A leucine on a strand of Sm protein F, flanked by a tyrosine and with lysine and arginine side chains nearby, lay at the center of the site addressed by a 69-residue minibinder. This eukaryotic target is a subunit of the Sm ring of spliceosomal particles. All structures here were computed rather than measured, as was each effect on binding, which reflected how a prediction rated the interface.

Target sequence: MSALPLNPKPFLNGLVGKPVLVKLKWGMEYKGYLVSVDGYMNLQLANTEEYMDGALSGNLGEVLIRCNNVLYIRGVEDIDEEGEMRE

Starting binder sequence: PSEEEEKELEELRKRFERLALRAEELKKRLGIKKEIDIVLPWFLGNIEPDDFRIMISDLEKEIEELENQ

Folding the sequences together gives this model.
Amino acid sequence: MSALPLNPKPFLNGLVGKPVLVKLKWGMEYKGYLVSVDGYMNLQLANTEEYMDGALSGNLGEVLIRCNNVLYIRGVEDIDEEGEMRE
Amino acid sequence: PSEEEEKELEELRKRFERLALRAEELKKRLGIKKEIDIVLPWFLGNIEPDDFRIMISDLEKEIEELENQ
Repeated sequence: MSALPLNPKPFLNGLVGKPVLVKLKWGMEYKGYLVSVDGYMNLQLANTEEYMDGALSGNLGEVLIRCNNVLYIRGVEDIDEEGEMRE
Repeated sequence: PSEEEEKELEELRKRFERLALRAEELKKRLGIKKEIDIVLPWFLGNIEPDDFRIMISDLEKEIEELENQ
């Protein structure tokens, strides 16, 4: 994970199998599990929920997100179920 | 790309960076863990002014919420 500036793919691969939030350029957010990242950085999500303005607007199931629609991605792996894990 | 588009991008980039630093400072003061966002168009080389405008809007809302703590 030390080669950040040259290739974001290792960072995306580190999120595979984890819950993520994907902000799209069109204003909605998708929350789901990152299943795969292809060589063009297109994303496959599972159990995907769509949010608009912070409100759930749909359950999309399995979704392919074309890389050109993505604004940013973050992992949501922080453990909130019993409190916080400090890192 | 035109000189005007490059100037607009640079201005928006500077604004985004200033807001990001302010948000980070507020989070440190409040003890909130910083999250890492992967801004994909930045790495792909196709980031546009509207991308910065969306991210700036999100940051401005976040900062307002943090300042009202």

In the starting model, the binder's Ile38 and Leu40 made backbone hydrogen bonds with the target's Ile73 and with that central leucine, Leu71, respectively. Each substitution was compared with the parent sequence, meaning the best design up to that point.

The first trial, D51L, changed an aspartate in the binder's third helix that lay against the target's Lys25 and Leu71 and formed a salt bridge with the lysine. According to the model, D51L likely diminished binding greatly. The variant could not be placed reliably on the target, so no new contacts could be read. Leucine is branched like aspartate but uncharged, which suggested that a hydrophobic group near Leu71 could not make up for the lost salt bridge.

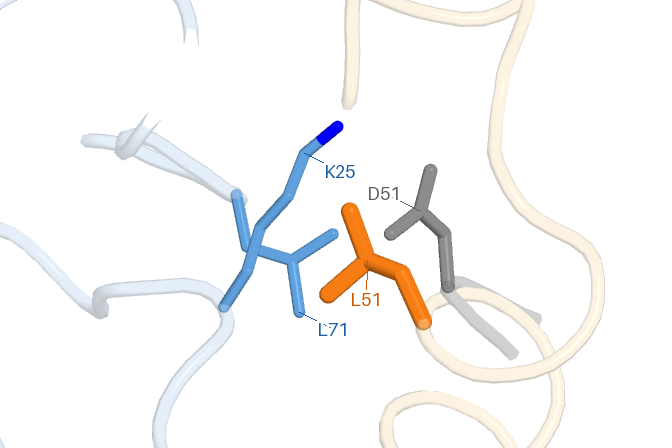
D51L laid onto the parent's pose, with the old side chain in gray, the new one in orange, and the target's Lys25 and Leu71 in blue. Throughout, dashed lines are the polar contacts of just the one model drawn; the text counts only contacts that most of the models share.

Further along that helix, D58Q replaced an aspartate that formed a salt bridge with the target's Lys23 and a hydrogen bond with its Tyr72. Had the binder taken on D58Q, the predicted result would have been a large loss of binding. No trustworthy arrangement of the complex emerged. Glutamine can still form hydrogen bonds, but it is neutral and longer, so the charge or the short reach of aspartate probably mattered.

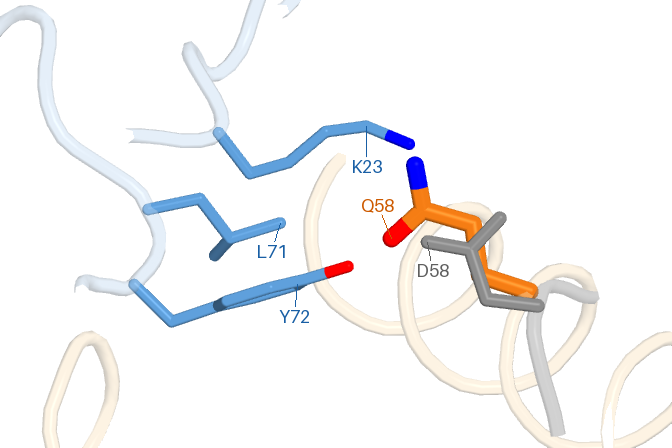
D58Q laid onto the parent's pose, beside the target's Lys23, Leu71 and Tyr72.

D51E returned to the binder's Asp51, the partner of the target's Lys25 and a neighbor of its Leu71. When D51E was modeled, the complex was strongly destabilized, and the binder's placement became uncertain. Glutamate keeps the negative charge and adds a single methylene group. Charge alone therefore seemed insufficient, and the carboxylate may have needed to sit at just the distance that aspartate provided.

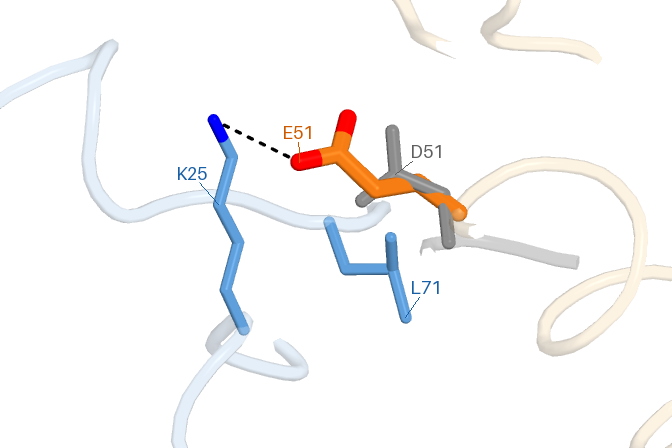
D51E with the target's Lys25 and Leu71.

D58L put leucine in place of the binder aspartate that engaged the target's Lys23 and Tyr72. The model indicated that this likely weakened binding severely, and it offered no dependable pose. Leucine can neither pair with a lysine's charge nor accept a hydrogen bond from a tyrosine through its side chain, so both target groups were presumably left without their partner.

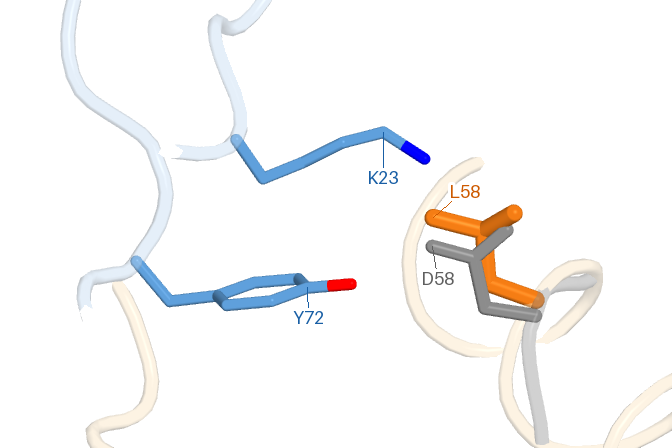
D58L superimposed on the parent's pose, with the target's Lys23 and Tyr72.

In the loop after the binder's first helix, E35L replaced a glutamate that formed a salt bridge with the target's Arg74. With this substitution, the expected result was a steep drop in binding. The predicted complex was too uncertain to inspect. Loss of the charge pair was a plausible cause, perhaps compounded by leaving a hydrophobic side chain in polar surroundings.

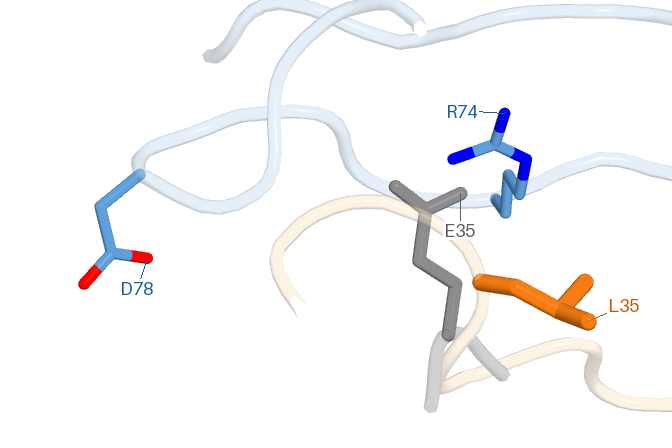
E35L with the target's Arg74 and Asp78.

D58F introduced an aromatic ring where the binder's Asp58 had met the target's Lys23 and Tyr72. Modeling D58F left the complex far less stable, with no well-defined binding mode. A phenylalanine can in principle stack against a tyrosine, but there was no sign of such a benefit. An amide, an aliphatic chain and a ring had all fared badly here, and the missing carboxylate was the simplest shared explanation.

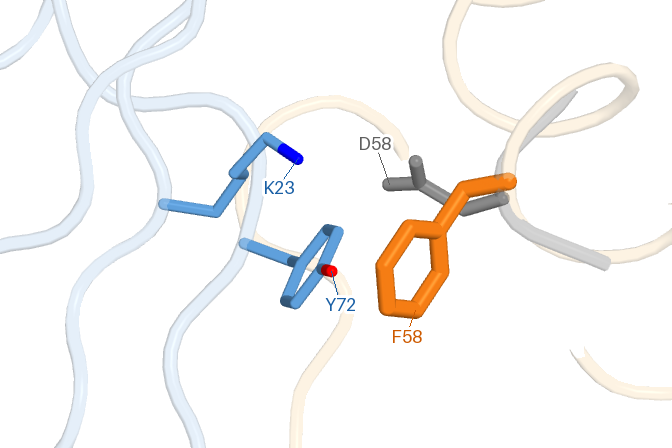
D58F overlaid on the parent's pose, with the target's Lys23 and Tyr72.

Back in the binder's loop, D37M changed an aspartate that rested against the target's Arg74 and formed a salt bridge with it. By the model's account, D37M likely enhanced binding, and the variant became the parent sequence. Met37 lay against both Tyr72 and Arg74 of the target, and the binder's Ile38 gained packing with the target's Ile73. Some like charges also drew close: binder Lys27 to target Arg74, and binder Asp58 to target Glu29. The flexible, nonpolar methionine apparently covered the strand well enough to outweigh these and the lost salt bridge.

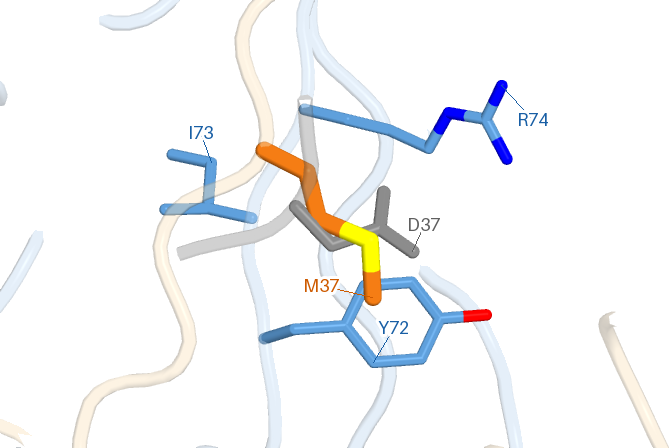
D37M with the target's Tyr72, Ile73 and Arg74.

R13Y altered an arginine in the binder's first helix that only grazed the target's Met1. Had the binder adopted R13Y, the computed result would have been much weaker binding. The model did not settle on a credible pose, and so faint an original contact did not explain so large an effect. An indirect influence on the binder's own fold was possible.

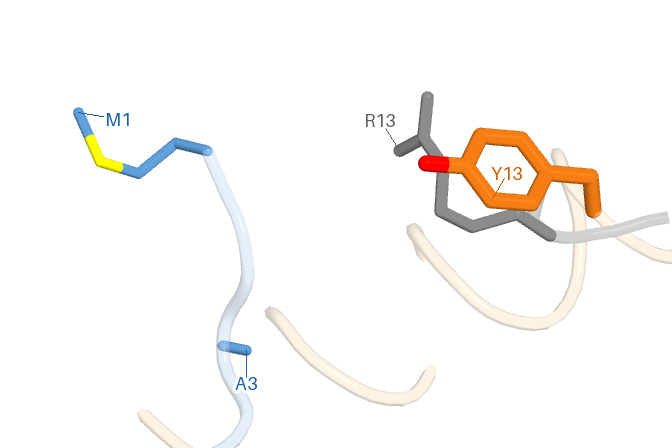
R13Y with the target's Met1 and Ala3.

K34N changed a lysine in the binder's loop that had no persistent contact with the target. When K34N was modeled, the complex was stabilized, and the substitution joined D37M in the parent sequence. Asn34 itself only brushed the target's Arg74, but its neighbor Glu35 gained a backbone hydrogen bond to Arg74 and settled against the target's Gly75. Asparagine may have favored a loop shape that followed the strand more closely, and removing a positive charge near the arginine may also have helped.

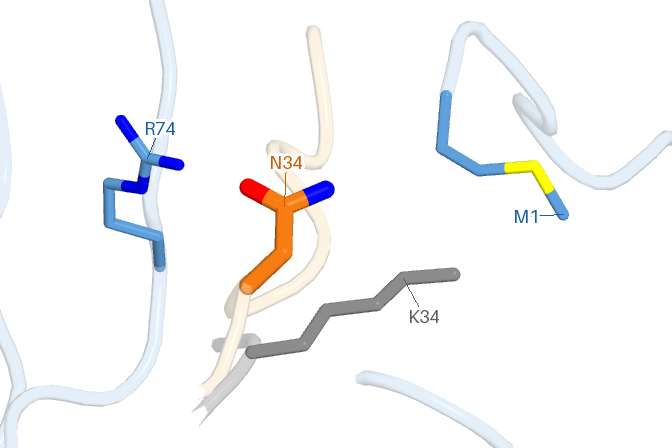
K34N with the target's Met1 and Arg74.

I36P placed proline in the same loop, where the binder's isoleucine had made only glancing contact with the target's Ile73 and Arg74. The model suggested that I36P likely had little effect on binding, so the parent sequence was kept. Pro36 made the same light contacts, and the binder's Met37 regained packing against Arg74 that had lapsed in the parent. The loop seemed to tolerate proline's restricted backbone without profiting from it.

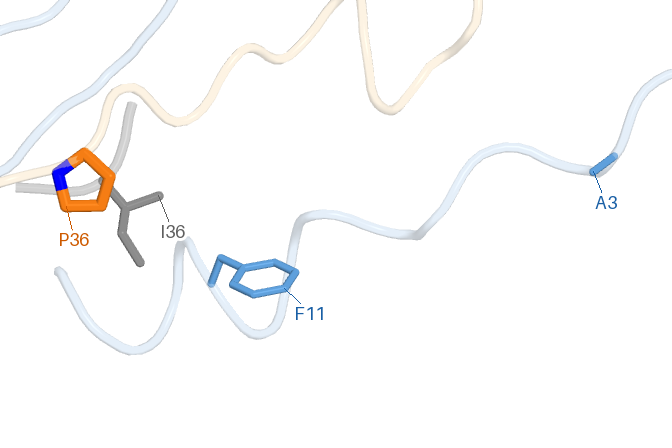
I36P with the target's Ala3 and Phe11.

N34D swapped an amide for a carboxylate at the binder's Asn34, which had lightly touched the target's Arg74. Had the binder carried N34D, the predicted result would have been a loss of binding, so asparagine stayed. Asp34 made no lasting target contact, and the backbone hydrogen bond from binder Glu35 to Arg74 disappeared, although binder Leu40 gained contact with target Cys67. Since neutral asparagine outranked both lysine and aspartate, its value probably lay more in supporting the loop's shape than in simple electrostatics.

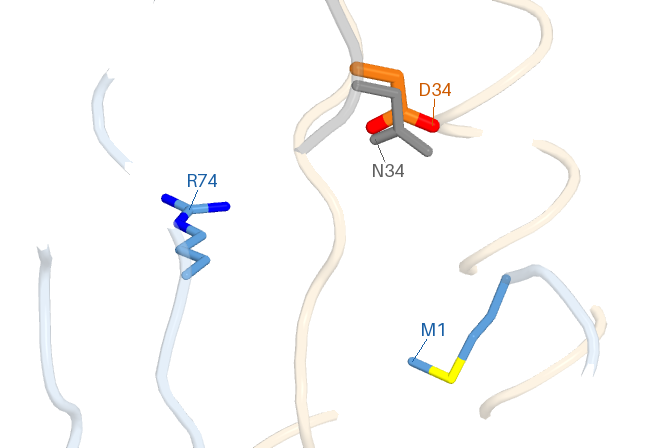
N34D with the target's Met1 and Arg74.

In the binder's first helix, E24Y replaced a glutamate that made no regular contact with the target. In the modeled complex, stability was essentially unaffected, and the substitution was not carried forward. Tyr24 found no consistent partner either, so the position probably lay too far outside the interface for its chemistry to count.

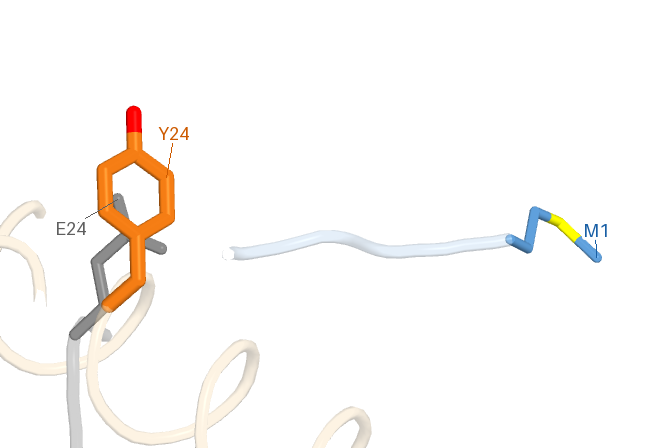
E24Y with the target's Met1.

One helical turn away, L21F changed a binder leucine that also lacked a stable target contact. Judging from the model, L21F likely left binding about the same, and the parent sequence stood. Phe21 did not engage the target, while the binder's Phe43 lost its contact with the target's Leu6. That contact seemed to contribute little.

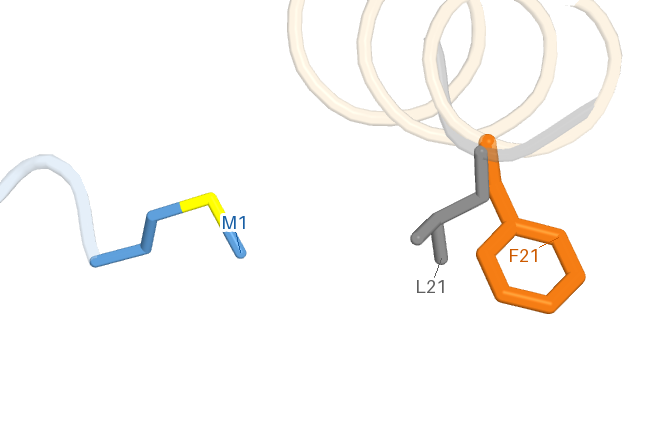
L21F with the target's Met1.

M37E replaced the binder's Met37, which in the current parent sequence lay against the target's Tyr72. With M37E in the binder, the expected result was a large loss of binding, and methionine was retained. Glu37 touched the target's Tyr72 and Arg74 and formed a salt bridge with the arginine, and the binder's Leu40 and Ile54 gained packing with the target's Cys67 and Lys25, respectively. The binder's Lys27 also no longer sat near Arg74. However, that arginine lost its backbone hydrogen bond with binder Glu35 and its salt bridge with binder Glu62. The new acid may have competed for Arg74 at the expense of better interactions, an interpretation consistent with aspartate also ranking below methionine.

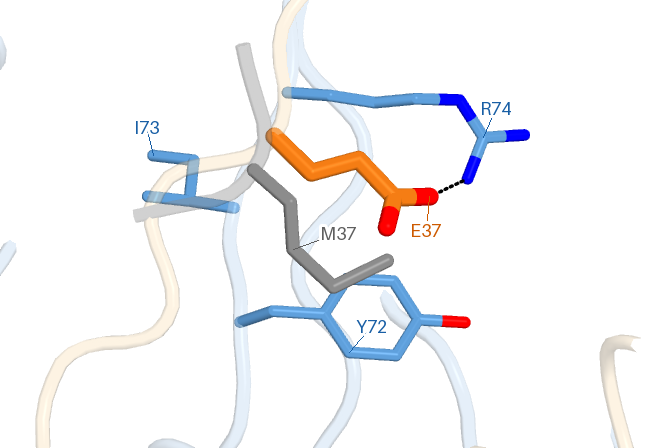
M37E with the target's Tyr72, Ile73 and Arg74.

In the binder's second helix, F43Y added a hydroxyl to a ring that rested on the target's Leu6 and Pro8. When F43Y was modeled, the complex became more stable, and the substitution entered the parent sequence. Tyr43 kept the contact with Pro8, lay against the target's Pro5 and formed a hydrogen bond to its backbone. The binder's Ile36 also gained packing with the target's Phe11. The hydroxyl probably helped anchor the target's N-terminal loop while the ring continued to supply the flat surface that prolines favor.

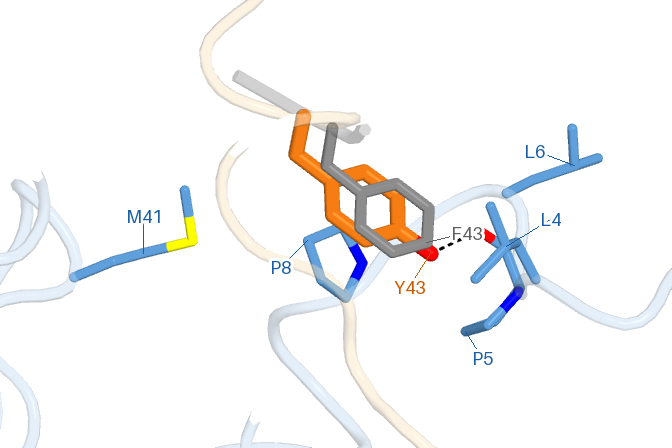
F43Y with the target's Leu4, Pro5, Leu6, Pro8 and Met41.

In the same helix, P41G replaced a binder proline that sat against the target's Lys25 and Leu71. The prediction was that P41G likely reduced binding sharply, so proline remained. No reliable pose was found. Glycine removes the ring's packing surface and frees a backbone that proline restrains, and either change could have unsettled the neighboring hydrogen bond between binder Leu40 and target Leu71.

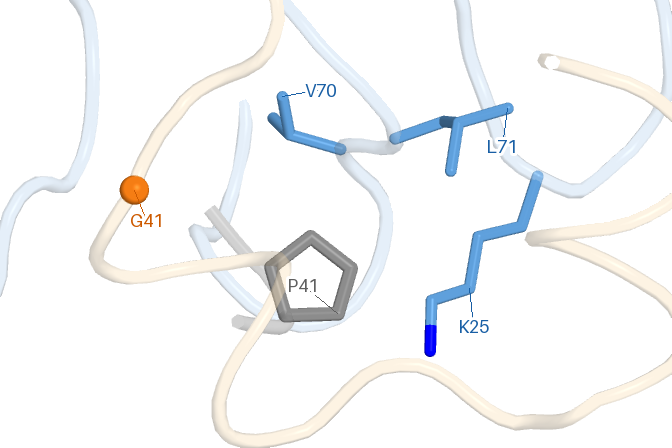
P41G laid onto the parent's pose, with the target's Lys25, Val70 and Leu71.

The best design overall carried D37M, K34N and F43Y. Its predicted binding ranked far above that of the starting sequence, and its interface was modeled with confidence.

Final binder sequence: PSEEEEKELEELRKRFERLALRAEELKKRLGIKNEIMIVLPWYLGNIEPDDFRIMISDLEKEIEELENQ

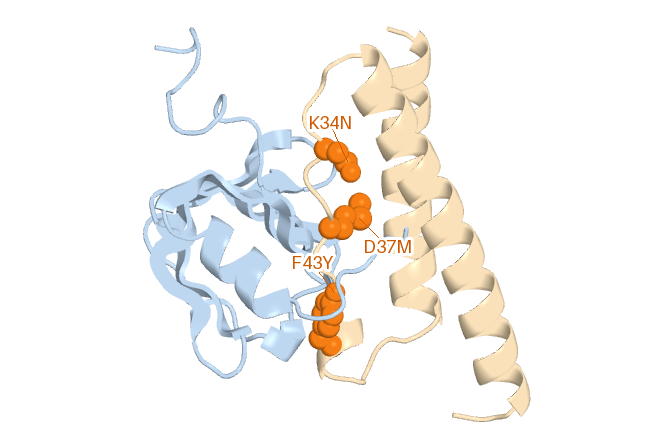
The whole final complex, with the target in pale blue, the binder in pale orange, and the side chains that differ from the start (Asn34, Met37 and Tyr43) as orange spheres.

Taken together, the predictions favored a binder that followed the target strand from Leu71 to Arg74, making backbone hydrogen bonds through its Glu35, Ile38 and Leu40. Hydrophobic side chains backed this pairing, with binder Ile38 on the target's Phe11 and Leu12, and binder Leu40 and Leu44 on its Met41 and Cys67, although these positions were never varied. The predictions also favored acids facing the target's basic residues: Asp51 for Lys25, Asp58 for Lys23 and the nearby Tyr72, and Glu35 beside Arg74. Elsewhere in the binder they preferred a neutral asparagine at 34, a nonpolar methionine at 37, a rigid proline at 41 and a hydrogen-bonding tyrosine at 43. The changes to avoid were removing the acids at 35, 51 or 58, lengthening Asp51, placing an acid at 34 or 37, putting glycine at 41 and, for reasons that remained unclear, replacing Arg13 with tyrosine.